An antibody against a Microviridae nonstructural protein

This site posed a mixed chemical problem: an antibody had to cover exposed leucines, phenylalanines, valines and prolines while finding hydrogen-bond partners for the polar side chains and backbone among them. The target was a nonstructural protein from Microviridae sp., or possibly one domain of it. All structures and outcomes here came from modelling, with no experimental check.

Target sequence: MLMQVFSILDVKTGAFGSPFFAFNVSVAQRNVAAAVRDGESMLSKFPGDFQLFQIGSFDDGSGLLEPMVPPLAVCNVASLREVVHAS

Starting antibody variable domains: VH: QVQLVQSGSELKKPGASVRISCKASGYNIKDDSINWVRQAPGQGLEWMGWIFGAIDKPTYAQAFTGRFVFSLDTSVNTAYLQINSLEAGDTAVYYCARRTVENNKIKVYWGQGTLVTVSS VL: QSALTQPPSASGSPGQSVTISCTGTSSDIGNYNYVSWYQQHPGSAPKLIIYEVSKRASGVPDRFSGSKSGNTASLTVSGLQAEDEADYYCSSYDDSKGLVFGGGTKLTVL

Predicted complex (target, then binder):
Amino acid sequence: MLMQVFSILDVKTGAFGSPFFAFNVSVAQRNVAAAVRDGESMLSKFPGDFQLFQIGSFDDGSGLLEPMVPPLAVCNVASLREVVHAS
Amino acid sequence: QVQLVQSGSELKKPGASVRISCKASGYNIKDDSINWVRQAPGQGLEWMGWIFGAIDKPTYAQAFTGRFVFSLDTSVNTAYLQINSLEAGDTAVYYCARRTVENNKIKVYWGQGTLVTVSS
Amino acid sequence: QSALTQPPSASGSPGQSVTISCTGTSSDIGNYNYVSWYQQHPGSAPKLIIYEVSKRASGVPDRFSGSKSGNTASLTVSGLQAEDEADYYCSSYDDSKGLVFGGGTKLTVL
């Protein structure tokens, strides 16, 4: 089975955080959105400073990691807050 | 709608420089990446590298380290490719491309291409 | 030169199926799944049609399919239509070179 690998880039440091797995991009986005809404973390406080990337995959049948080249920019973490409708 | 509009074709002599622009609309270039790809006449594609706007830090494919410079101007939502010390082998169509994901599917938006001809 | 080998041409009649091959090594297609296919009509930018070996890009009809076996990836176009006449390029991750492309296959619809 191919697991998708993600990381969050901190744009203030230029560094990618610890990788994590999700089934697909939508699940990764949902998990990050939950972390943004629930937290006292820097992710919750300054979501615009963070960018979600897909960085590769892991095949649990072969044990191979495959980097995504280049990493795929998925979304700015701030976009995962509730949508505010213009009125 | 997302669009990438590139500058017009260029005719240059060896040793000159050229700067290709790629103006984005429909999204903010600082929040995404731009890839550069070239295609020599009658040849396949070559990925040149990418730049992520929020940190303005380019990454070049190994064959394109040196004479090729990626940059951004977020105030005008535009990416740039500078090619210095042009050689005849740099004659190609140059594309900017944005690779993203929509509804769990990868989507690629391309500029229309910029022909650079290097001839003495 | 191209790191991945494609036939320079392929052809078929409307309604038929055509398969385009893309052959690499264990350093790319053999070990990896970031294999993509691009369609390019004359005078136009490339268009992504298949990624991750067999996934169709948004808006791509299901008559386009991809697979791989060993060191060879394949694009199959079934129910061939005139609009499918184009150049087709494969790409893959490579251990030492990163992202590499094939030389292209010109598909002609007779």
């Amino acid at each position: 089975m191919l697991m998708q690998v993600f990381s969050i880039l901190d744009v203030k440091t230029g560094a990618f955080g610890s990788p994590f797995f999700a089934f697909n991009v939508s699940v990764a986005q949902r998990n990050v959105a939950a972390a943004v809404r629930d937290g006292e973390s820097m992710l919750s406080k300054f979501p615009g400073d963070f960018q979600l990337f897909q960085i590769g995959s892991f095949d649990d049948g072969s044990g191979l990691l495959e980097p995504m080249v280049p990493p795929l920019a998925v979304c700015n973490v701030a976009s995962l807050r509730e949508v505010v409708h213009a009125s | 709608q997302v669009q990438l509009v590139q500058s017009g074709s260029e005719l240059k002599k060896p040793g000159a420089s050229v700067r290709i622009s790629c103006k984005a609309s429909g999204y903010n270039i600082k929040d995404d990446s731009i890839n550069w790809v070239r295609q020599a006449p009658g040849q396949g594609l070559e990925w040149m590298g990418w730049i992520f706007g929020a940190i303005d830090k380019p990454t070049y494919a190994q064959a394109f380290t040196g004479r090729f410079v990626f940059s951004l101007d977020t105030s005008v939502n535009t990416a740039y490719l500078q090619i210095n010390s042009l050689e005849a082998g740099d004659t190609a169509v140059y594309y900017c491309a944005r690779r993203t994901v929509e509804n769990n599917k990868i989507k690629v938006y391309w500029g229309q291409g910029t022909l650079v001809t290097v001839s003495s | 030169q191209s790191a991945l080998t494609q036939p320079p041409s392929a052809s078929g009649s409307p309604g038929q199926s055509v398969t385009i091959s893309c052959t690499g090594t264990s350093s790319d297609i053999g070990n990896y799944n970031y294999v993509s296919w691009y369609q390019q009509h004359p005078g136009s930018a490339p268009k992504l049609i298949i990624y991750e070996v067999s996934k169709r890009a948004s808006g791509v009809p299901d008559r386009f399919s991809g697979s791989k076996s060993g060191n060879t990836a394949s694009l199959t176009v079934s129910g061939l239509q005139a609009e499918d006449e184009a150049d087709y390029y494969c790409s893959s991750y490579d251990d030492s070179k990163g992202l590499v492309f094939g030389g292209g296959t010109k598909l002609t619809v007779l």

Numbering ran sequentially along each chain. At the start, the heavy chain covered the target's L9, F53 and P70 to L72 and reached the helix at V25 and S26, while the light chain lay along S57 and E66 to V69. Each mutant was built from and compared with the template, the best design up to that point.

The first mutant combined heavy-chain D to E at position 31 with light-chain Y to H at position 32, and left predicted binding about the same. The histidine added a hydrogen bond to the target's E66, but the glutamate lost the backbone hydrogen bond that heavy-chain D31 had made to the target's Q51.

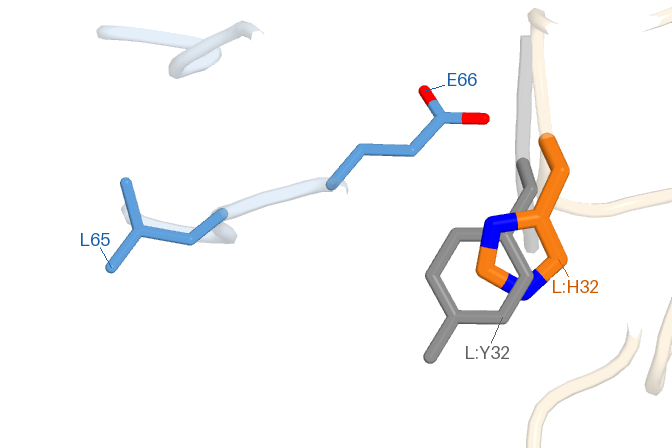
Light-chain Y to H at position 32 near target L65 and E66, with the old side chain gray, the new one orange and the target blue. Dashes in these pictures mark polar contacts in a single prediction; some don't hold up in repeat predictions, and the text doesn't count them.

Two light-chain swaps, Y to K at position 32 and Y to H at position 34, were expected neither to help nor to hurt. The lysine rested against the target's E66, as the tyrosine had. The histidine gave up hydrogen bonds to the target's G56 and S57 but bonded to its P67 backbone, which may have compensated.

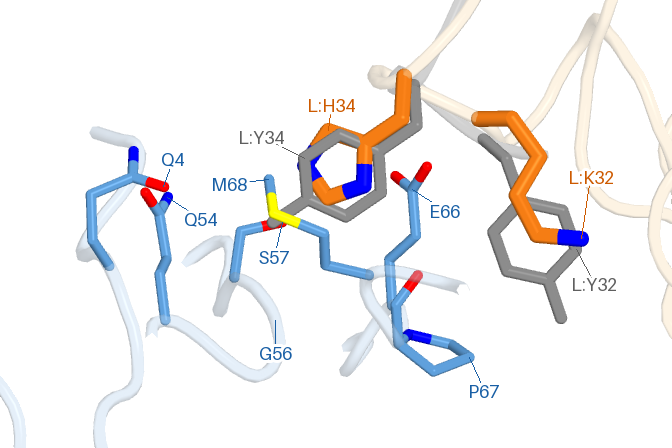
Light-chain Y to K at position 32 and Y to H at position 34, near target G56, S57 and E66 to M68.

Light-chain Y to R at position 32 was predicted to strengthen binding, and this mutant became the template. The arginine only grazed the target's E66 and P67, though neighboring light-chain N33 gained a hydrogen bond to E66. Charge attraction was possible, but the lysine mutant had offered both the charge and that bond without benefit, so the cause remained unclear.

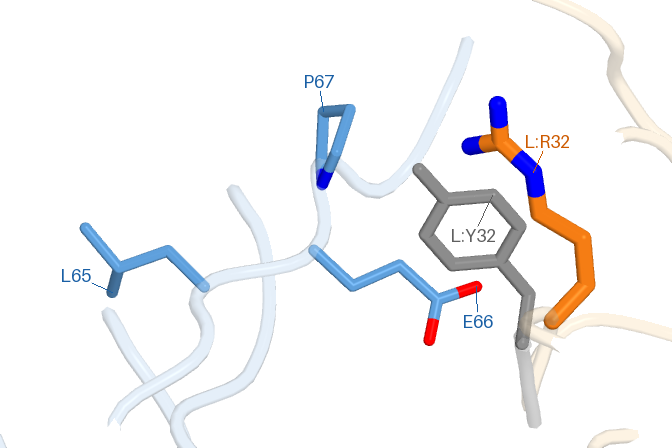
Light-chain Y to R at position 32 near target L65, E66 and P67.

Light-chain Y to W at position 34 gave a poorer predicted binder. The tyrosine had bridged two stretches of the target, hydrogen bonding to G56 and S57 while lying against E66 to M68. Tryptophan stayed beside E66 and M68, but its side chain made no replacement hydrogen bonds, a likely reason for the loss.

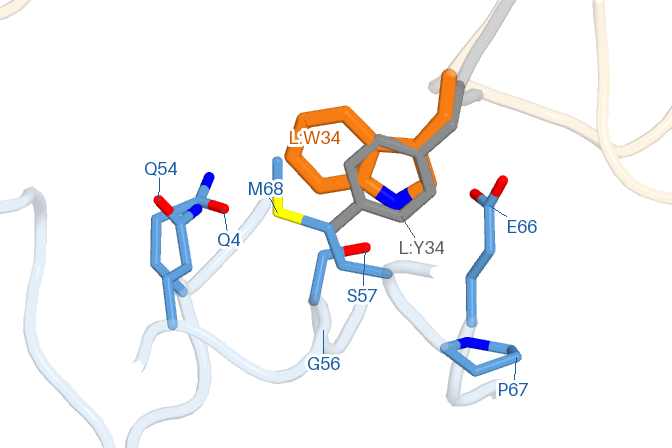
Light-chain Y to W at position 34 among target G56, S57 and E66 to M68.

In the heavy chain, F to L at position 52 together with N to D at position 104 was expected to help, and both swaps entered the template. The phenylalanine had met the target's F53 and P71, whereas leucine nestled among L9, F16 and F53. Aspartate kept the hydrogen bond to the target's S26, near a helix start, where negative charge is often welcome. Either swap could have been responsible.

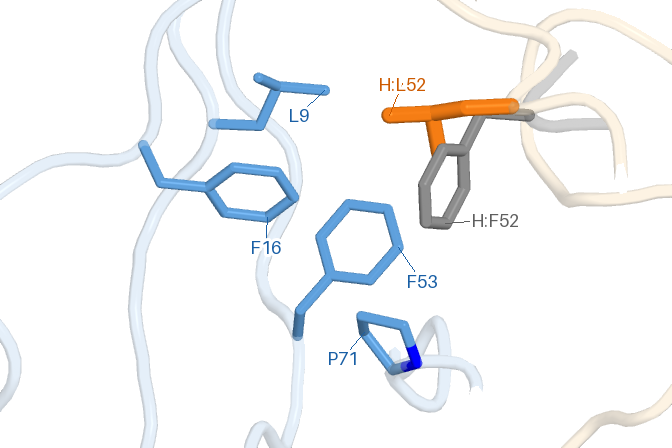
Heavy-chain F to L at position 52 beside target L9, F16, F53 and P71.

Pairing heavy-chain A to G at position 54 with light-chain Y to R at position 34 made little difference to predicted binding. Glycine, like alanine, only brushed the target. Arginine lost contact with the target's G56 but hydrogen bonded to S57 and the E66 and P67 backbone, suggesting that a flexible donor could replace the ring.

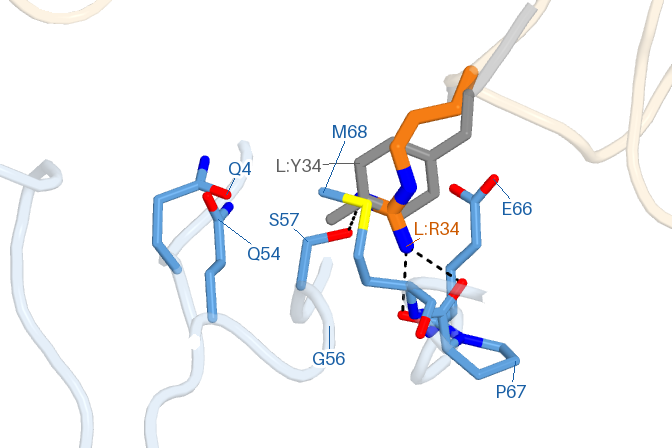
Light-chain Y to R at position 34 near target G56, S57 and E66 to M68.

On its own, heavy-chain D to E at position 31 was also neutral for predicted binding. The longer acid lost the hydrogen bond to the target's Q51, so that bond appeared dispensable.

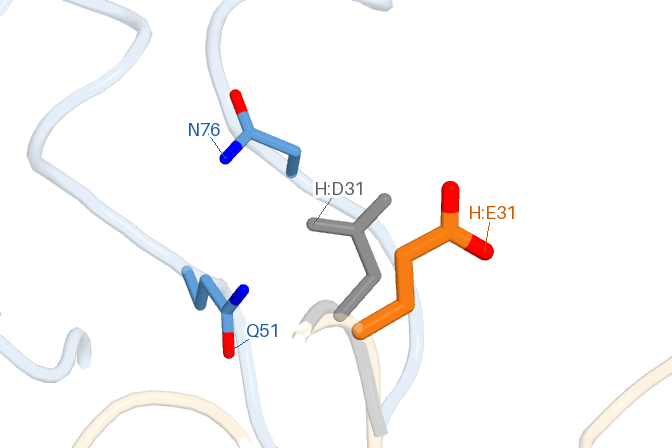
Heavy-chain D to E at position 31 near target Q51 and N76.

Heavy-chain L to V at position 52 with A to W at position 54 was predicted to weaken binding greatly. The shorter valine lost the target's F16 and hardly reached L9 and F53, while tryptophan pressed against V11 and Q51. Poorer filling, an oversized ring or both may have been to blame.

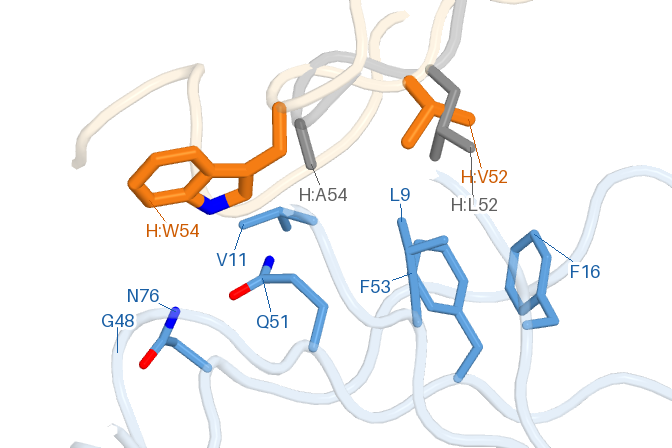
Heavy-chain L to V at position 52 and A to W at position 54, near target L9, V11, F16, Q51 and F53.

Light-chain N to W at position 31 yielded a comparable predicted binder. Asparagine had skimmed the target's E66, and tryptophan lay against both L65 and E66, but the added contact brought no evident gain.

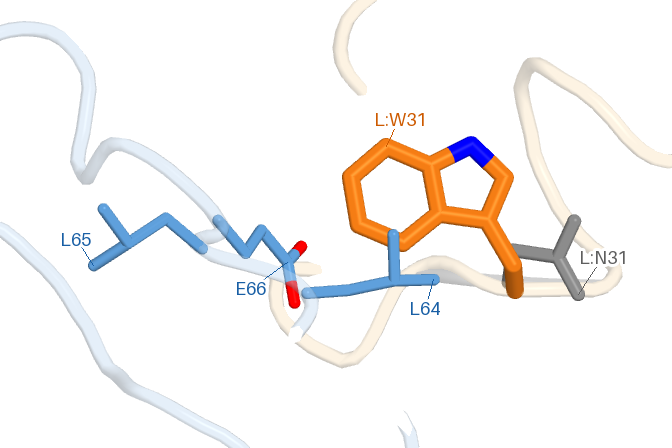
Light-chain N to W at position 31 beside target L64, L65 and E66.

With heavy-chain L to E at position 52, expected binding hardly moved. Glutamate kept contact with the target's F53 but lost L9 and F16. Tolerance of a charge beside such greasy residues was surprising, and it cautioned against crediting leucine for the earlier gain.

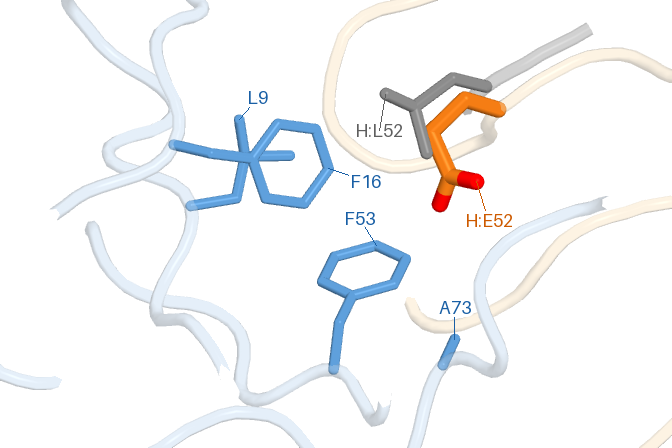
Heavy-chain L to E at position 52 near target L9, F16 and F53.

Light-chain R to K at position 32 had no clear effect on predicted binding. Both positive side chains leaned against the target's E66, so any advantage peculiar to arginine looked uncertain.

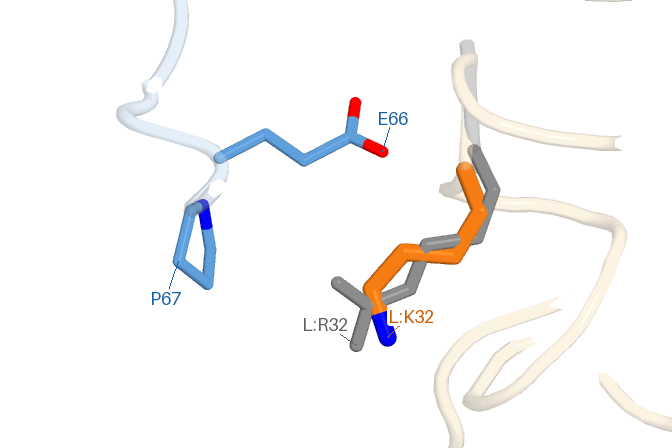
Light-chain R to K at position 32 near target E66 and P67.

Predicted binding likewise held steady after heavy-chain K to M at position 30. Both residues hydrogen bonded to the target's Q51 through their backbone, which presumably made the side chain unimportant.

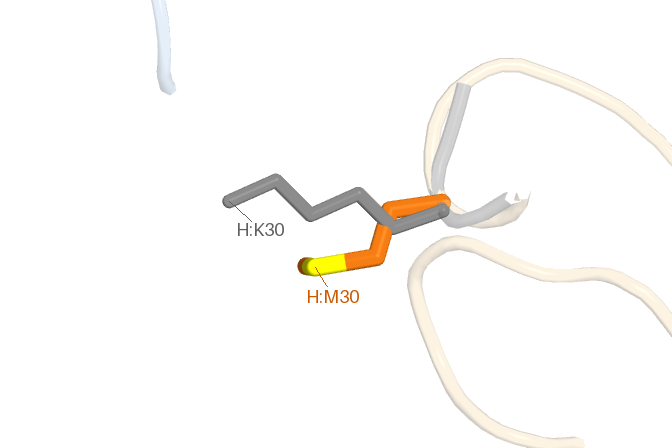
Heavy-chain K to M at position 30, with no target residue close enough to draw.

Light-chain N to H at position 33 was expected to bind much as the template did. Histidine reproduced the asparagine's contact with the target's L2 and its backbone and side-chain hydrogen bonds to E66.

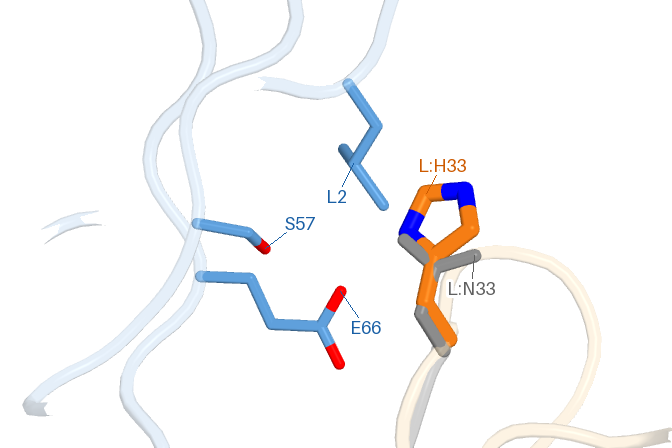
Light-chain N to H at position 33 near target L2, S57 and E66.

Heavy-chain S to I at position 33 produced a better predicted binder and became the template. Serine had made no lasting target contact, whereas isoleucine settled against the target's F53, P70 and P71, with heavy-chain W50 giving up P71. Covering these nonpolar rings with a branched hydrocarbon probably drove the gain, although heavy-chain D31 also acquired a hydrogen bond to the target's N76.

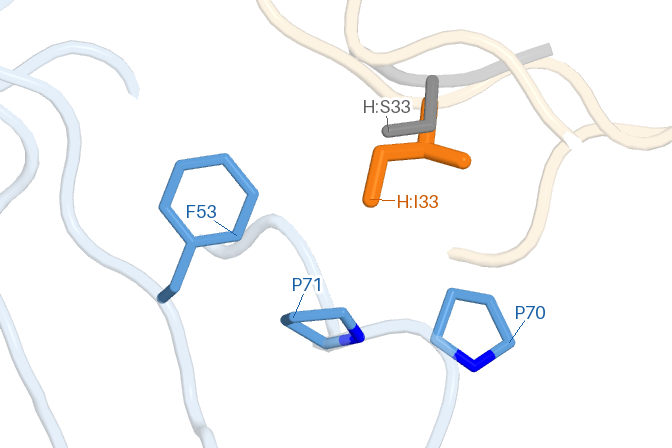
Heavy-chain S to I at position 33 beside target F53, P70 and P71.

Heavy-chain L to N at position 52 plus I to K at position 55 was expected to hurt. Asparagine lost the target's F53 and scarcely met L9 and F16, while lysine kept the isoleucine's contact with G14. Hydrogen bonds from heavy-chain K30 and D31 to the target's Q51 and N76 also disappeared. Since glutamate had been tolerated at position 52, polarity there could not alone explain the result.

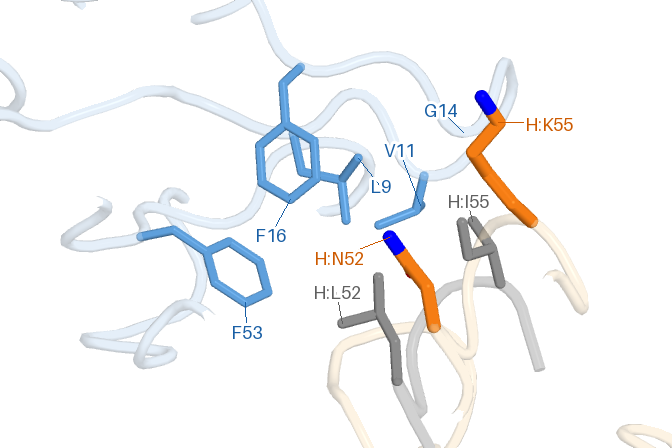
Heavy-chain L to N at position 52 and I to K at position 55, near target L9, G14, F16 and F53.

Heavy-chain W to F at position 50 with light-chain Y to L at position 34 was predicted to weaken binding. Phenylalanine kept the target's P70 but traded V69 for P71. Leucine lost G56, S57 and P67 and had no side-chain group for hydrogen bonding. This echoed the tryptophan at position 34, although the heavy-chain swap may have contributed.

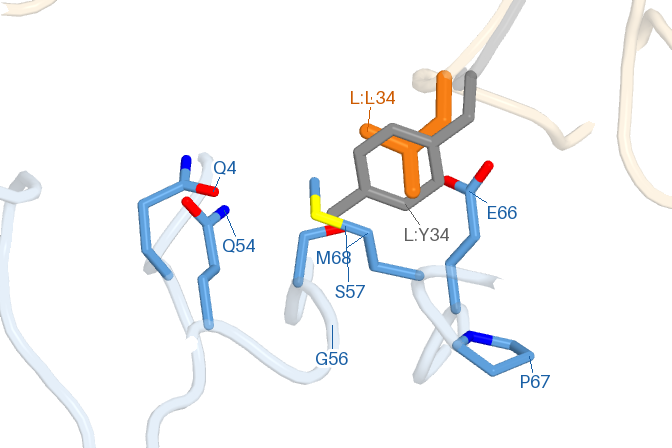
Light-chain Y to L at position 34 among target G56, S57 and E66 to M68.

The best design overall carried heavy-chain I33, L52 and D104 and light-chain R32. It was a far better predicted binder than the start, with a confidently modelled interface.

Final sequences: VH: QVQLVQSGSELKKPGASVRISCKASGYNIKDDIINWVRQAPGQGLEWMGWILGAIDKPTYAQAFTGRFVFSLDTSVNTAYLQINSLEAGDTAVYYCARRTVENDKIKVYWGQGTLVTVSS VL: QSALTQPPSASGSPGQSVTISCTGTSSDIGNRNYVSWYQQHPGSAPKLIIYEVSKRASGVPDRFSGSKSGNTASLTVSGLQAEDEADYYCSSYDDSKGLVFGGGTKLTVL

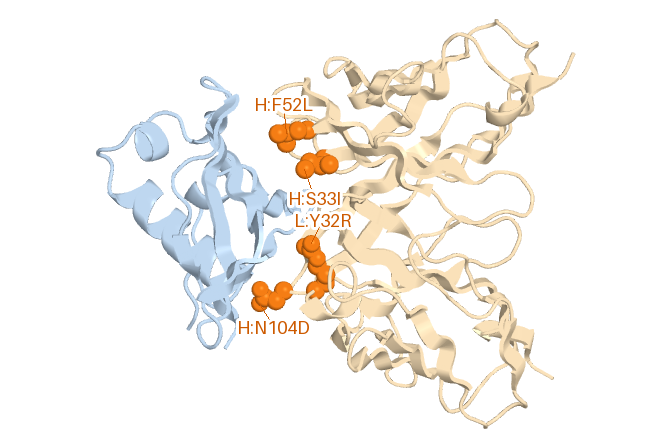
The whole final complex, with the target pale blue, the binder pale orange and the changed side chains as orange spheres.

The predictions favored nonpolar cover for the target's F53, P70 and P71, most clearly from isoleucine at heavy-chain position 33, beside W50. At heavy-chain position 52 they favored a side chain that still reached the target's F53, as leucine and glutamate did, with a small residue at position 54. Heavy-chain D104 met the target's helix at V25 and S26, though its separate benefit was unknown. Heavy-chain R99, V101 and I106 surrounded the target's L72 but were never varied.

In the light chain, the predictions favored arginine or lysine at position 32 and asparagine or histidine at position 33, near the target's E66. Position 34 suited a side chain that hydrogen bonded to the target's S57 or nearby backbone, as tyrosine, histidine and arginine did. The swap to avoid most directly was tryptophan there. Leucine there with heavy-chain F50 was also disfavored, as were the heavy-chain pairs N52 with K55 and, above all, V52 with W54.